User: A binder for this site on the CZB domain-containing protein from Campylobacter sputorum has to cover a long, largely hydrophobic helical surface while accommodating the charged side chains scattered along it. I have a 68-residue minibinder that lays two helices against it.

Target: MEIMYKIFITLVKLDHVLFKVGGYGEILSENLNQLSDHLHCRLGKWACTNGKENFGDTKAFRKIETPHKMVHELINKSIKDFSNSENKSQIINNFKEAEKHTIELFNIFDEMLEEKNSKK

Starting binder: NSSSSSSSSSLEEFLREAEEAADRLQAEAKRLIEAYMDGEYSIEALIRMWDRIKRDAERLKERLERRL

Co-folded model of the target and the binder:
């Protein structure tokens, strides 16, 4: 297993921790600027380029798109919903859903690295 | 699992520590939502605790980026 792939995946995990908790705090503080979509973050750019080249033959790589997109969309939807509605209860529920998709996404990363390491 | 007596390279040790820290930061971010929903924290307290996680994540990202 190449250590650099693991460093990159750890960095991408932290990108999404930062994206979420930064978003959560900004939204609840009413600092409501839209954030990036999933195609323009480090993971999204990688998935269309080196990630596809290096991991495109894994089943796990093909599972990244949906939970990754959901994390970004739920945060940006929460910004829009807060701007149009002051329902903090719904906003927190969106955060809970973003966490569910984050867990799914991070599990997919681990599967992807394992699948690549185990290829025969 | 093993002690440092058969230690990996410095980079492998850093990676292991970084992976564990990233997992803890993710788990803590999620746990705070549940704690808020259970009534354990005010919104203001929740924001402060997520801000701490943000700063810790930023510092760890900088260390990882230097190794790429």
């Amino acid at each position: 297993m190449e250590i650099m792939y693991k460093i990159f995946i750890t960095l991408v995990k932290l990108d999404h921790v930062l994206f979420k908790v930064g978003g959560y705090g900004e939204i609840l503080s009413e600092n409501l600027n839209q954030l990036s979509d999933h195609l323009h973050c480090r993971l999204g750019k990688w998935a269309c380029t080196n990630g596809k080249e290096n991991f495109g033959d894994t089943k796990a790589f093909r599972k990244i798109e949906t939970p990754h997109k959901m994390v970004h969309e739920l945060i940006n939807k929460s910004i829009k919903d807060f701007s149009n509605s002051e329902n903090k209860s719904q906003i927190i529920n969106n955060f809970k859903e973003a966490e569910k998709h984050t867990i799914e996404l991070f599990n997919i990363f681990d599967e992807m690295l394992e699948e690549k390491n185990s290829k025969k | 699992n093993s002690s440092s007596s058969s230690s990996s390279s410095s980079l492998e040790e850093f990676l292991r520590e970084a992976e564990e820290a990233a997992d803890r930061l993710q788990a803590e971010a999620k746990r705070l939502i549940e704690a808020y929903m259970d009534g354990e924290y005010s919104i203001e307290a929740l924001i402060r605790m997520w801000d701490r996680i943000k700063r810790d994540a930023e510092r760890l990202k900088e260390r990882l980026e230097r190794r790429l």

Advisor: Every structure and binding effect discussed here is computed, not measured. Each variant is built on, and compared with, the current lead, which at first is your starting binder.

User: Can you tell me whether K61A/E65Y improves or worsens predicted binding?

Advisor: It is predicted to worsen it. On binder helix 2, K61 and E65 form salt bridges with target D15 and R42, respectively, and both bridges disappear. Y65 still touches target L11, but of the lysine's contacts with target L11, L14 and L18, alanine keeps only L14. Lost charge pairing and lost packing may both contribute.

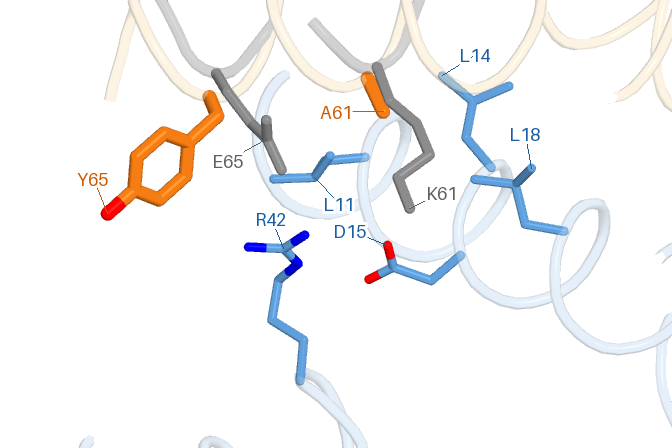
K61A/E65Y is shown near target L11, D15 and R42, with old side chains gray, new ones orange and target residues blue. Each close-up shows one of several predicted models, with close polar atoms joined by dashes; the text counts only contacts that most of the models share.

User: What's the predicted binding outcome of I43F/L60F?

Advisor: No meaningful shift is expected, so the lead stays. Both positions are on helix 2. F43 keeps the isoleucine's contact with target L28 but loses target K88, and F60 only grazes target L14, where leucine rests against it. The larger rings seem to add no useful packing.

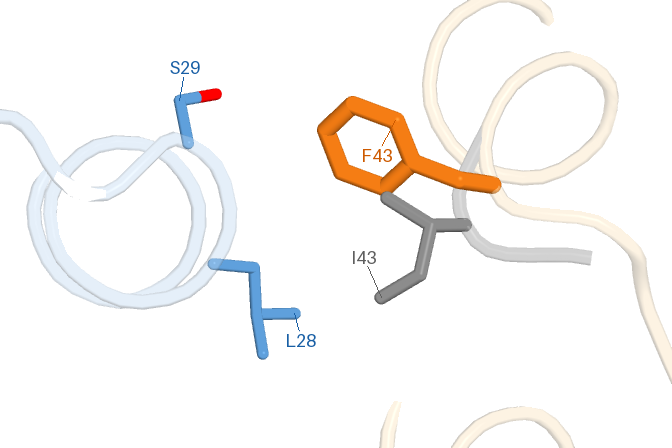
I43F is shown beside target L28 and S29, with the old binder overlaid on the new pose.

User: Does the K30N/E65K variant enhance modelled binding?

Advisor: No, predicted binding is essentially unaltered. On helix 1, K30 lies against target E99 and I103. Asparagine there hydrogen-bonds to target K20 and E99, but binder Q26 loses those same bonds, suggesting an even trade. K65 keeps touching target L11 while replacing the salt bridge to target R42 with a like charge, so that bridge may be dispensable.

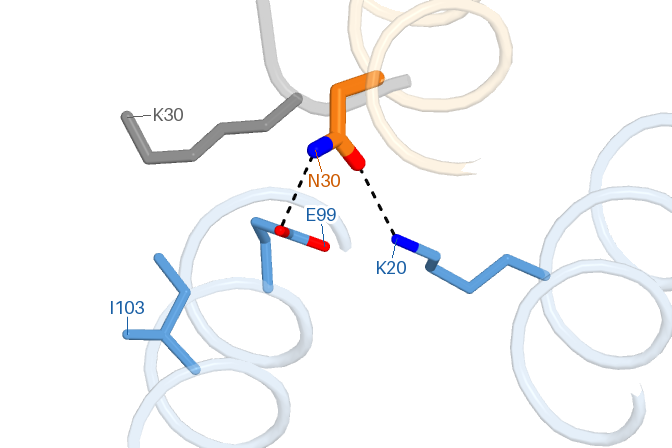
K30N is shown with target K20, E99 and I103.

User: Is E19Q/M37A predicted to improve or worsen binding?

Advisor: It improves computed binding, and this variant becomes the current lead. On helix 1, residue 19 only brushes target K6 and T10 before and after, while alanine at 37 keeps the methionine's contact with target I92. Nearby, binder L32 reaches target Y24, and binder Y36 gains contact with target L28 and a backbone hydrogen bond to target K88, though a few other contacts go. A smaller residue 37 might let this end settle differently, but neither mutation is tested alone.

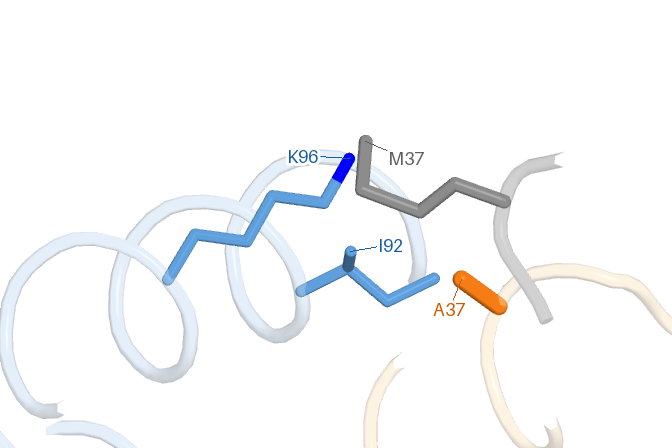
M37A is shown beside target I92 and K96.

User: What's the expected outcome of E12F/A57Y?

Advisor: A large reduction in predicted binding. In the lead, E12 on helix 1 touches target I3, and A57 on helix 2 touches target L18. The variant cannot be placed reliably on the target, so its contacts are unknown. Tyrosine may be too bulky for the alanine's space, but that is conjecture.

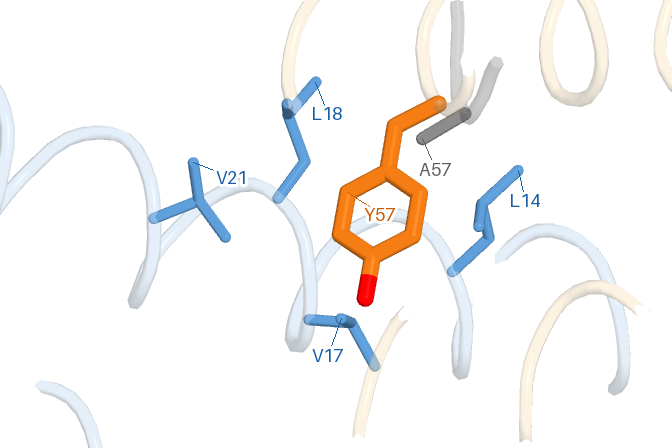
A57Y is shown with target L14, V17, L18 and V21.

User: Does Q19E/K54E enhance predicted binding?

Advisor: No, it is expected to reduce it. Residue 19 returns to glutamate and still just skims target K6 and T10. On helix 2, K54 hardly reaches target L18 and V21, whereas E54 rests on that leucine. These contacts don't explain the decline, though both mutations make the binder more negative, which might be unfavorable.

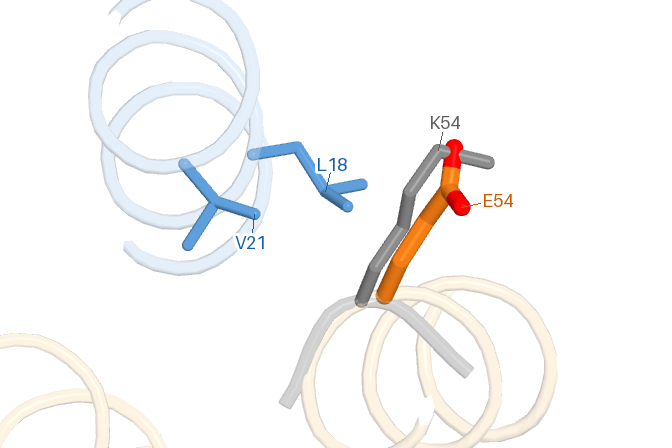
K54E is shown beside target L18 and V21.

User: Can you tell me whether E12S/L15T helps or hurts in the predictions?

Advisor: It hurts predicted binding. On helix 1, serine at 12 nearly loses the glutamate's contact with target I3. T15 still meets target I3, K6 and I7, but threonine is shorter and more polar than leucine and probably covers those isoleucines less well.

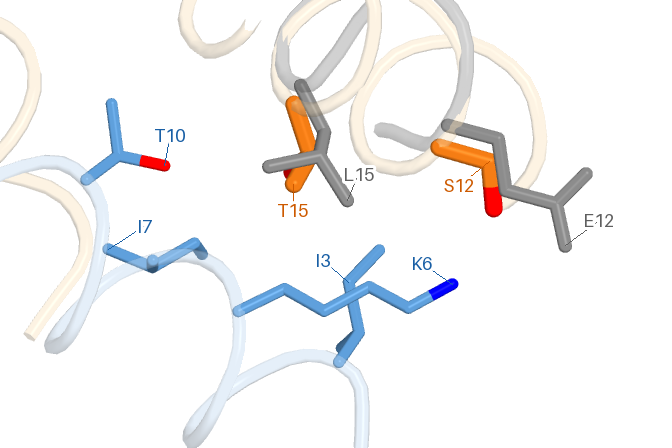
E12S/L15T is shown with target I3, K6, I7 and T10.

User: What's the computed binding outcome of K30E/I33V?

Advisor: A predicted improvement, making this the current lead, with E19Q/M37A carried along. On helix 1, I33 touches target Y24 and F95, and valine keeps both while adding target K96 and E99. The smaller branched side chain may seat the helix better. Residue 30 lies against target E99 with either charge, so simple charge pairing there doesn't explain the gain, and the credit belongs to the pair.

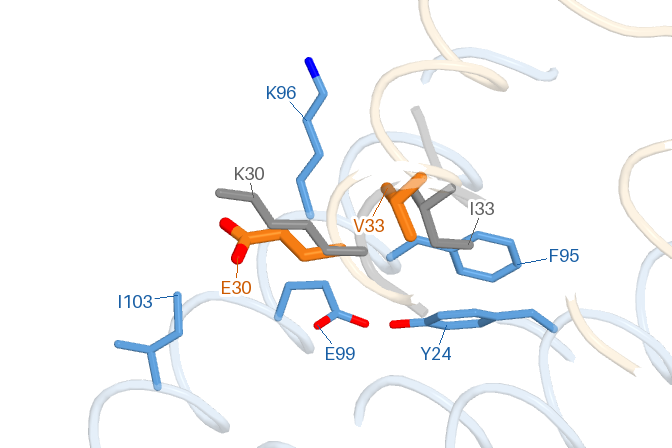
K30E/I33V is shown with target Y24, F95, K96 and E99.

User: Is the L15I/E65Y variant expected to enhance binding?

Advisor: No, it sharply reduces predicted binding. Isoleucine at 15 keeps target K6 and I7 but loses target I3, perhaps because it branches closer to the backbone than leucine. Y65 stays on target L11 and exchanges the salt bridge with target R42 for packing and a hydrogen bond. Either mutation could be responsible.

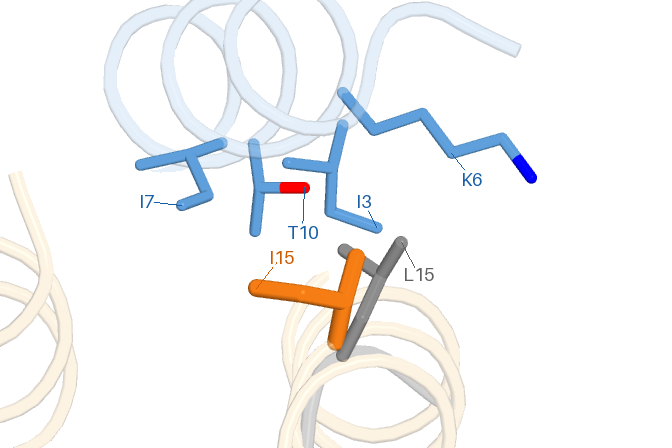
L15I is shown beside target I3, K6, I7 and T10.

User: Does E30A/E58P improve or worsen modelled binding?

Advisor: It worsens it in the model. Residue 30 still touches target E99, and residue 58 on helix 2 still touches target L18, but other contacts go, including binder W50 with target F95. Proline lacks the backbone NH that a helix uses for hydrogen bonding, so a disturbed helix 2 is plausible.

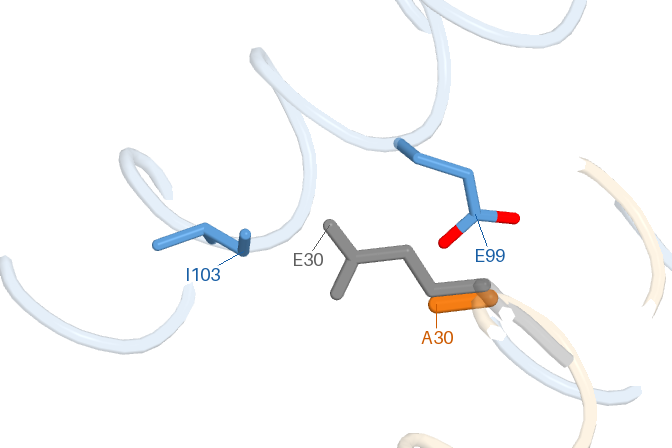
E30A is shown with target E99 and I103.

User: What happens to predicted binding with E30Y/I47L?

Advisor: A reduction is expected. Y30 sits against target E99 as the glutamate does. On helix 2, residue 47 moves from target L28 and S29 to target G25. Trading a leucine's surface for a glycine's may give poorer hydrophobic packing, although the tyrosine could also contribute.

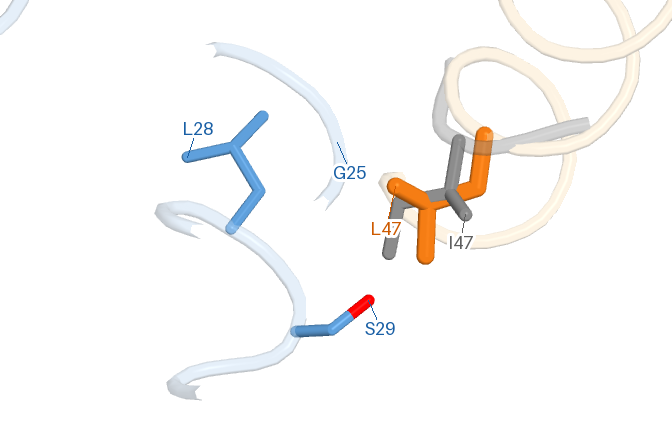
I47L is shown beside target G25, L28 and S29.

User: Does the W50Y/K54E variant enhance computed binding?

Advisor: No, predicted binding falls. W50 on helix 2 spans target V21, Y24, L28 and F95, and the smaller tyrosine no longer reaches that phenylalanine. Residue 54 touches target L18 either way. Reduced aromatic coverage is a reasonable explanation, but K54E also appears in an earlier variant predicted to be weaker and may share the blame.

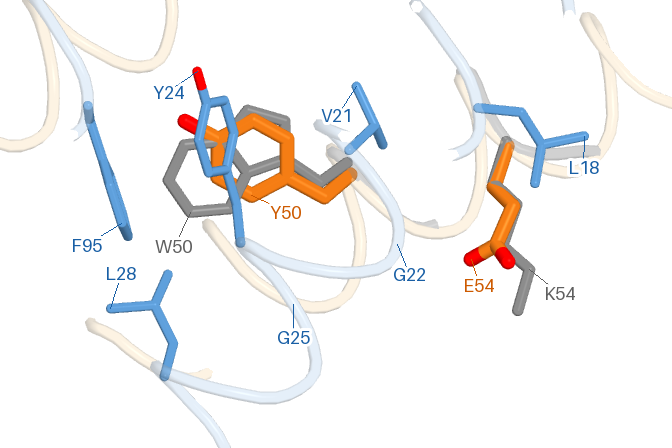
W50Y/K54E is shown with target L18, V21, Y24, L28 and F95.

User: Is Q19N/Y36R predicted to improve or worsen binding?

Advisor: It greatly worsens computed binding. Y36 on helix 1 lies among target L28, K88, I92 and F95, of which arginine retains only I92. A flexible, charged side chain probably replaces the ring poorly in this mostly nonpolar patch. N19 gains hydrogen bonds to target T10 and K13, which the glutamine lacks, but binder L11 and E12 both lose target I3.

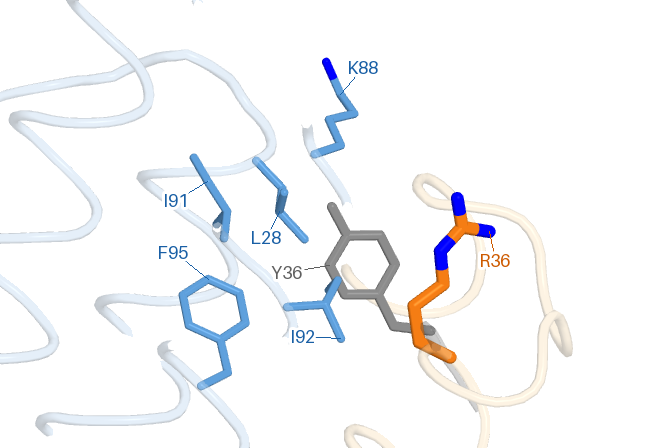
Y36R is shown with target L28, K88, I92 and F95.

User: What's the modelled outcome of L25I/L64F?

Advisor: A large drop in predicted binding. Residue 25 on helix 1 remains at the fringe of target L14 and V17, and F64 on helix 2 meets target I7, T10 and L11 just as leucine does. Those contacts don't explain the drop. Elsewhere, binder L15, Y36 and A37 lose target K6, K88 and I92, respectively, so the altered shapes may shift how the binder sits.

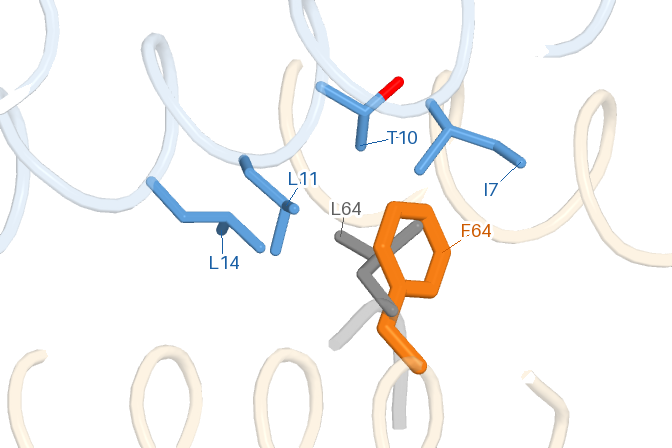
L64F is shown beside target I7, T10, L11 and L14.

User: Does E12P/A22K enhance predicted binding?

Advisor: No, it looks about the same in the prediction, and the lead is kept. P12 preserves the contact with target I3, and proline may be tolerated because it is near the start of helix 1. Further along that helix, K22 keeps the alanine's contact with target L14 and adds target K13. Other changes may cancel: for example, binder E30 gains a salt bridge to target K20 as binder Q26 loses its hydrogen bond to it.

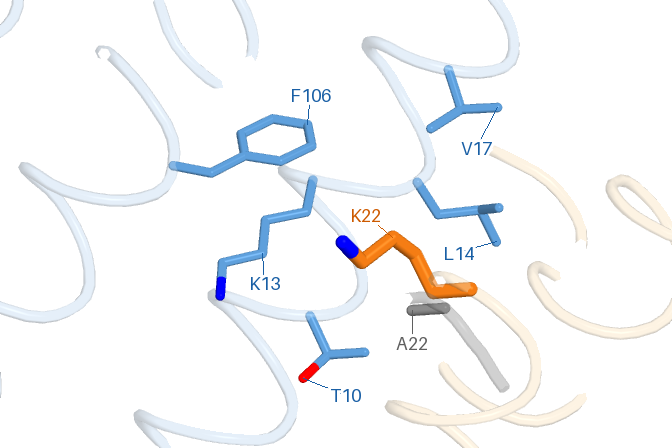
A22K is shown with target T10, K13, L14 and V17.

User: Can you tell me whether Y36W/L64V improves or worsens expected binding?

Advisor: It is predicted to worsen it severely. W36 keeps target L28, I92 and F95 and exchanges target K88 for I91. V64 holds target T10 and L11 but falls short of target I7. Too much bulk at 36, too little reach at 64, or both could account for it.

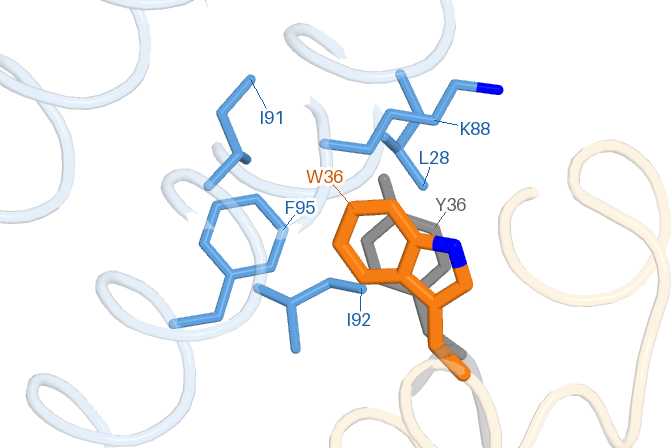
Y36W is shown with target L28, K88, I91, I92 and F95.

User: Which design comes out best overall?

Advisor: The one carrying E19Q/K30E/I33V/M37A, all on helix 1. It is predicted to bind far better than the starting binder, and its interface is modelled with confidence.

Final binder: NSSSSSSSSSLEEFLREAQEAADRLQAEAERLVEAYADGEYSIEALIRMWDRIKRDAERLKERLERRL

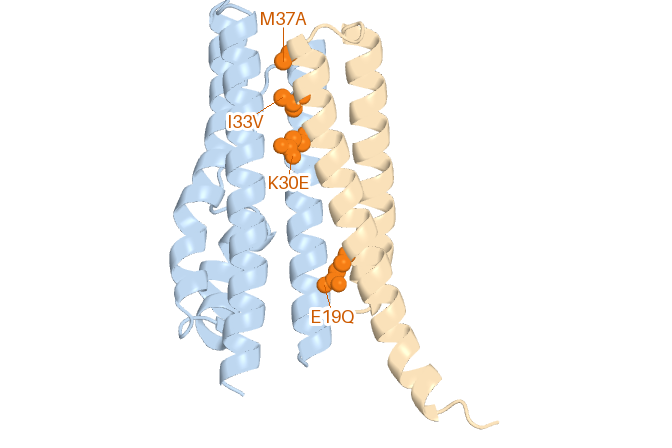
The final complex is shown with the target pale blue, the binder pale orange and the side chains that differ from the start as orange spheres.

User: So what does this target want from a binder?

Advisor: The predictions favor well-fitted hydrophobic side chains at both ends of the site, although paired mutations make each single-position preference an inference. At one end, binder Y36 and W50 supply aromatic rings to the patch around target L28 and F95, supported by I47 and the compact V33 and A37 on the binder. At the other, leucines at binder positions 15 and 64 cover the surface around target I7.

Among the polar contacts, the favored design has binder Q26 hydrogen-bonding to target K20 and E99, and binder E34, K61 and E65 pairing with target K96, D15 and R42, respectively, though the last pair may be optional. It also has glutamine at 19, glutamate at 30 and lysine at 54, for reasons the contacts leave unclear.

The predictions disfavor variants with a bulky residue at 57, proline at 58, glutamate at 54, alanine at 61, tyrosine at 65 or a smaller ring at 50. Even conservative replacements at 15, 36, 47 and 64 occur in variants with weaker predicted binding, which suggests that this surface rewards matching shape more than added hydrophobic bulk.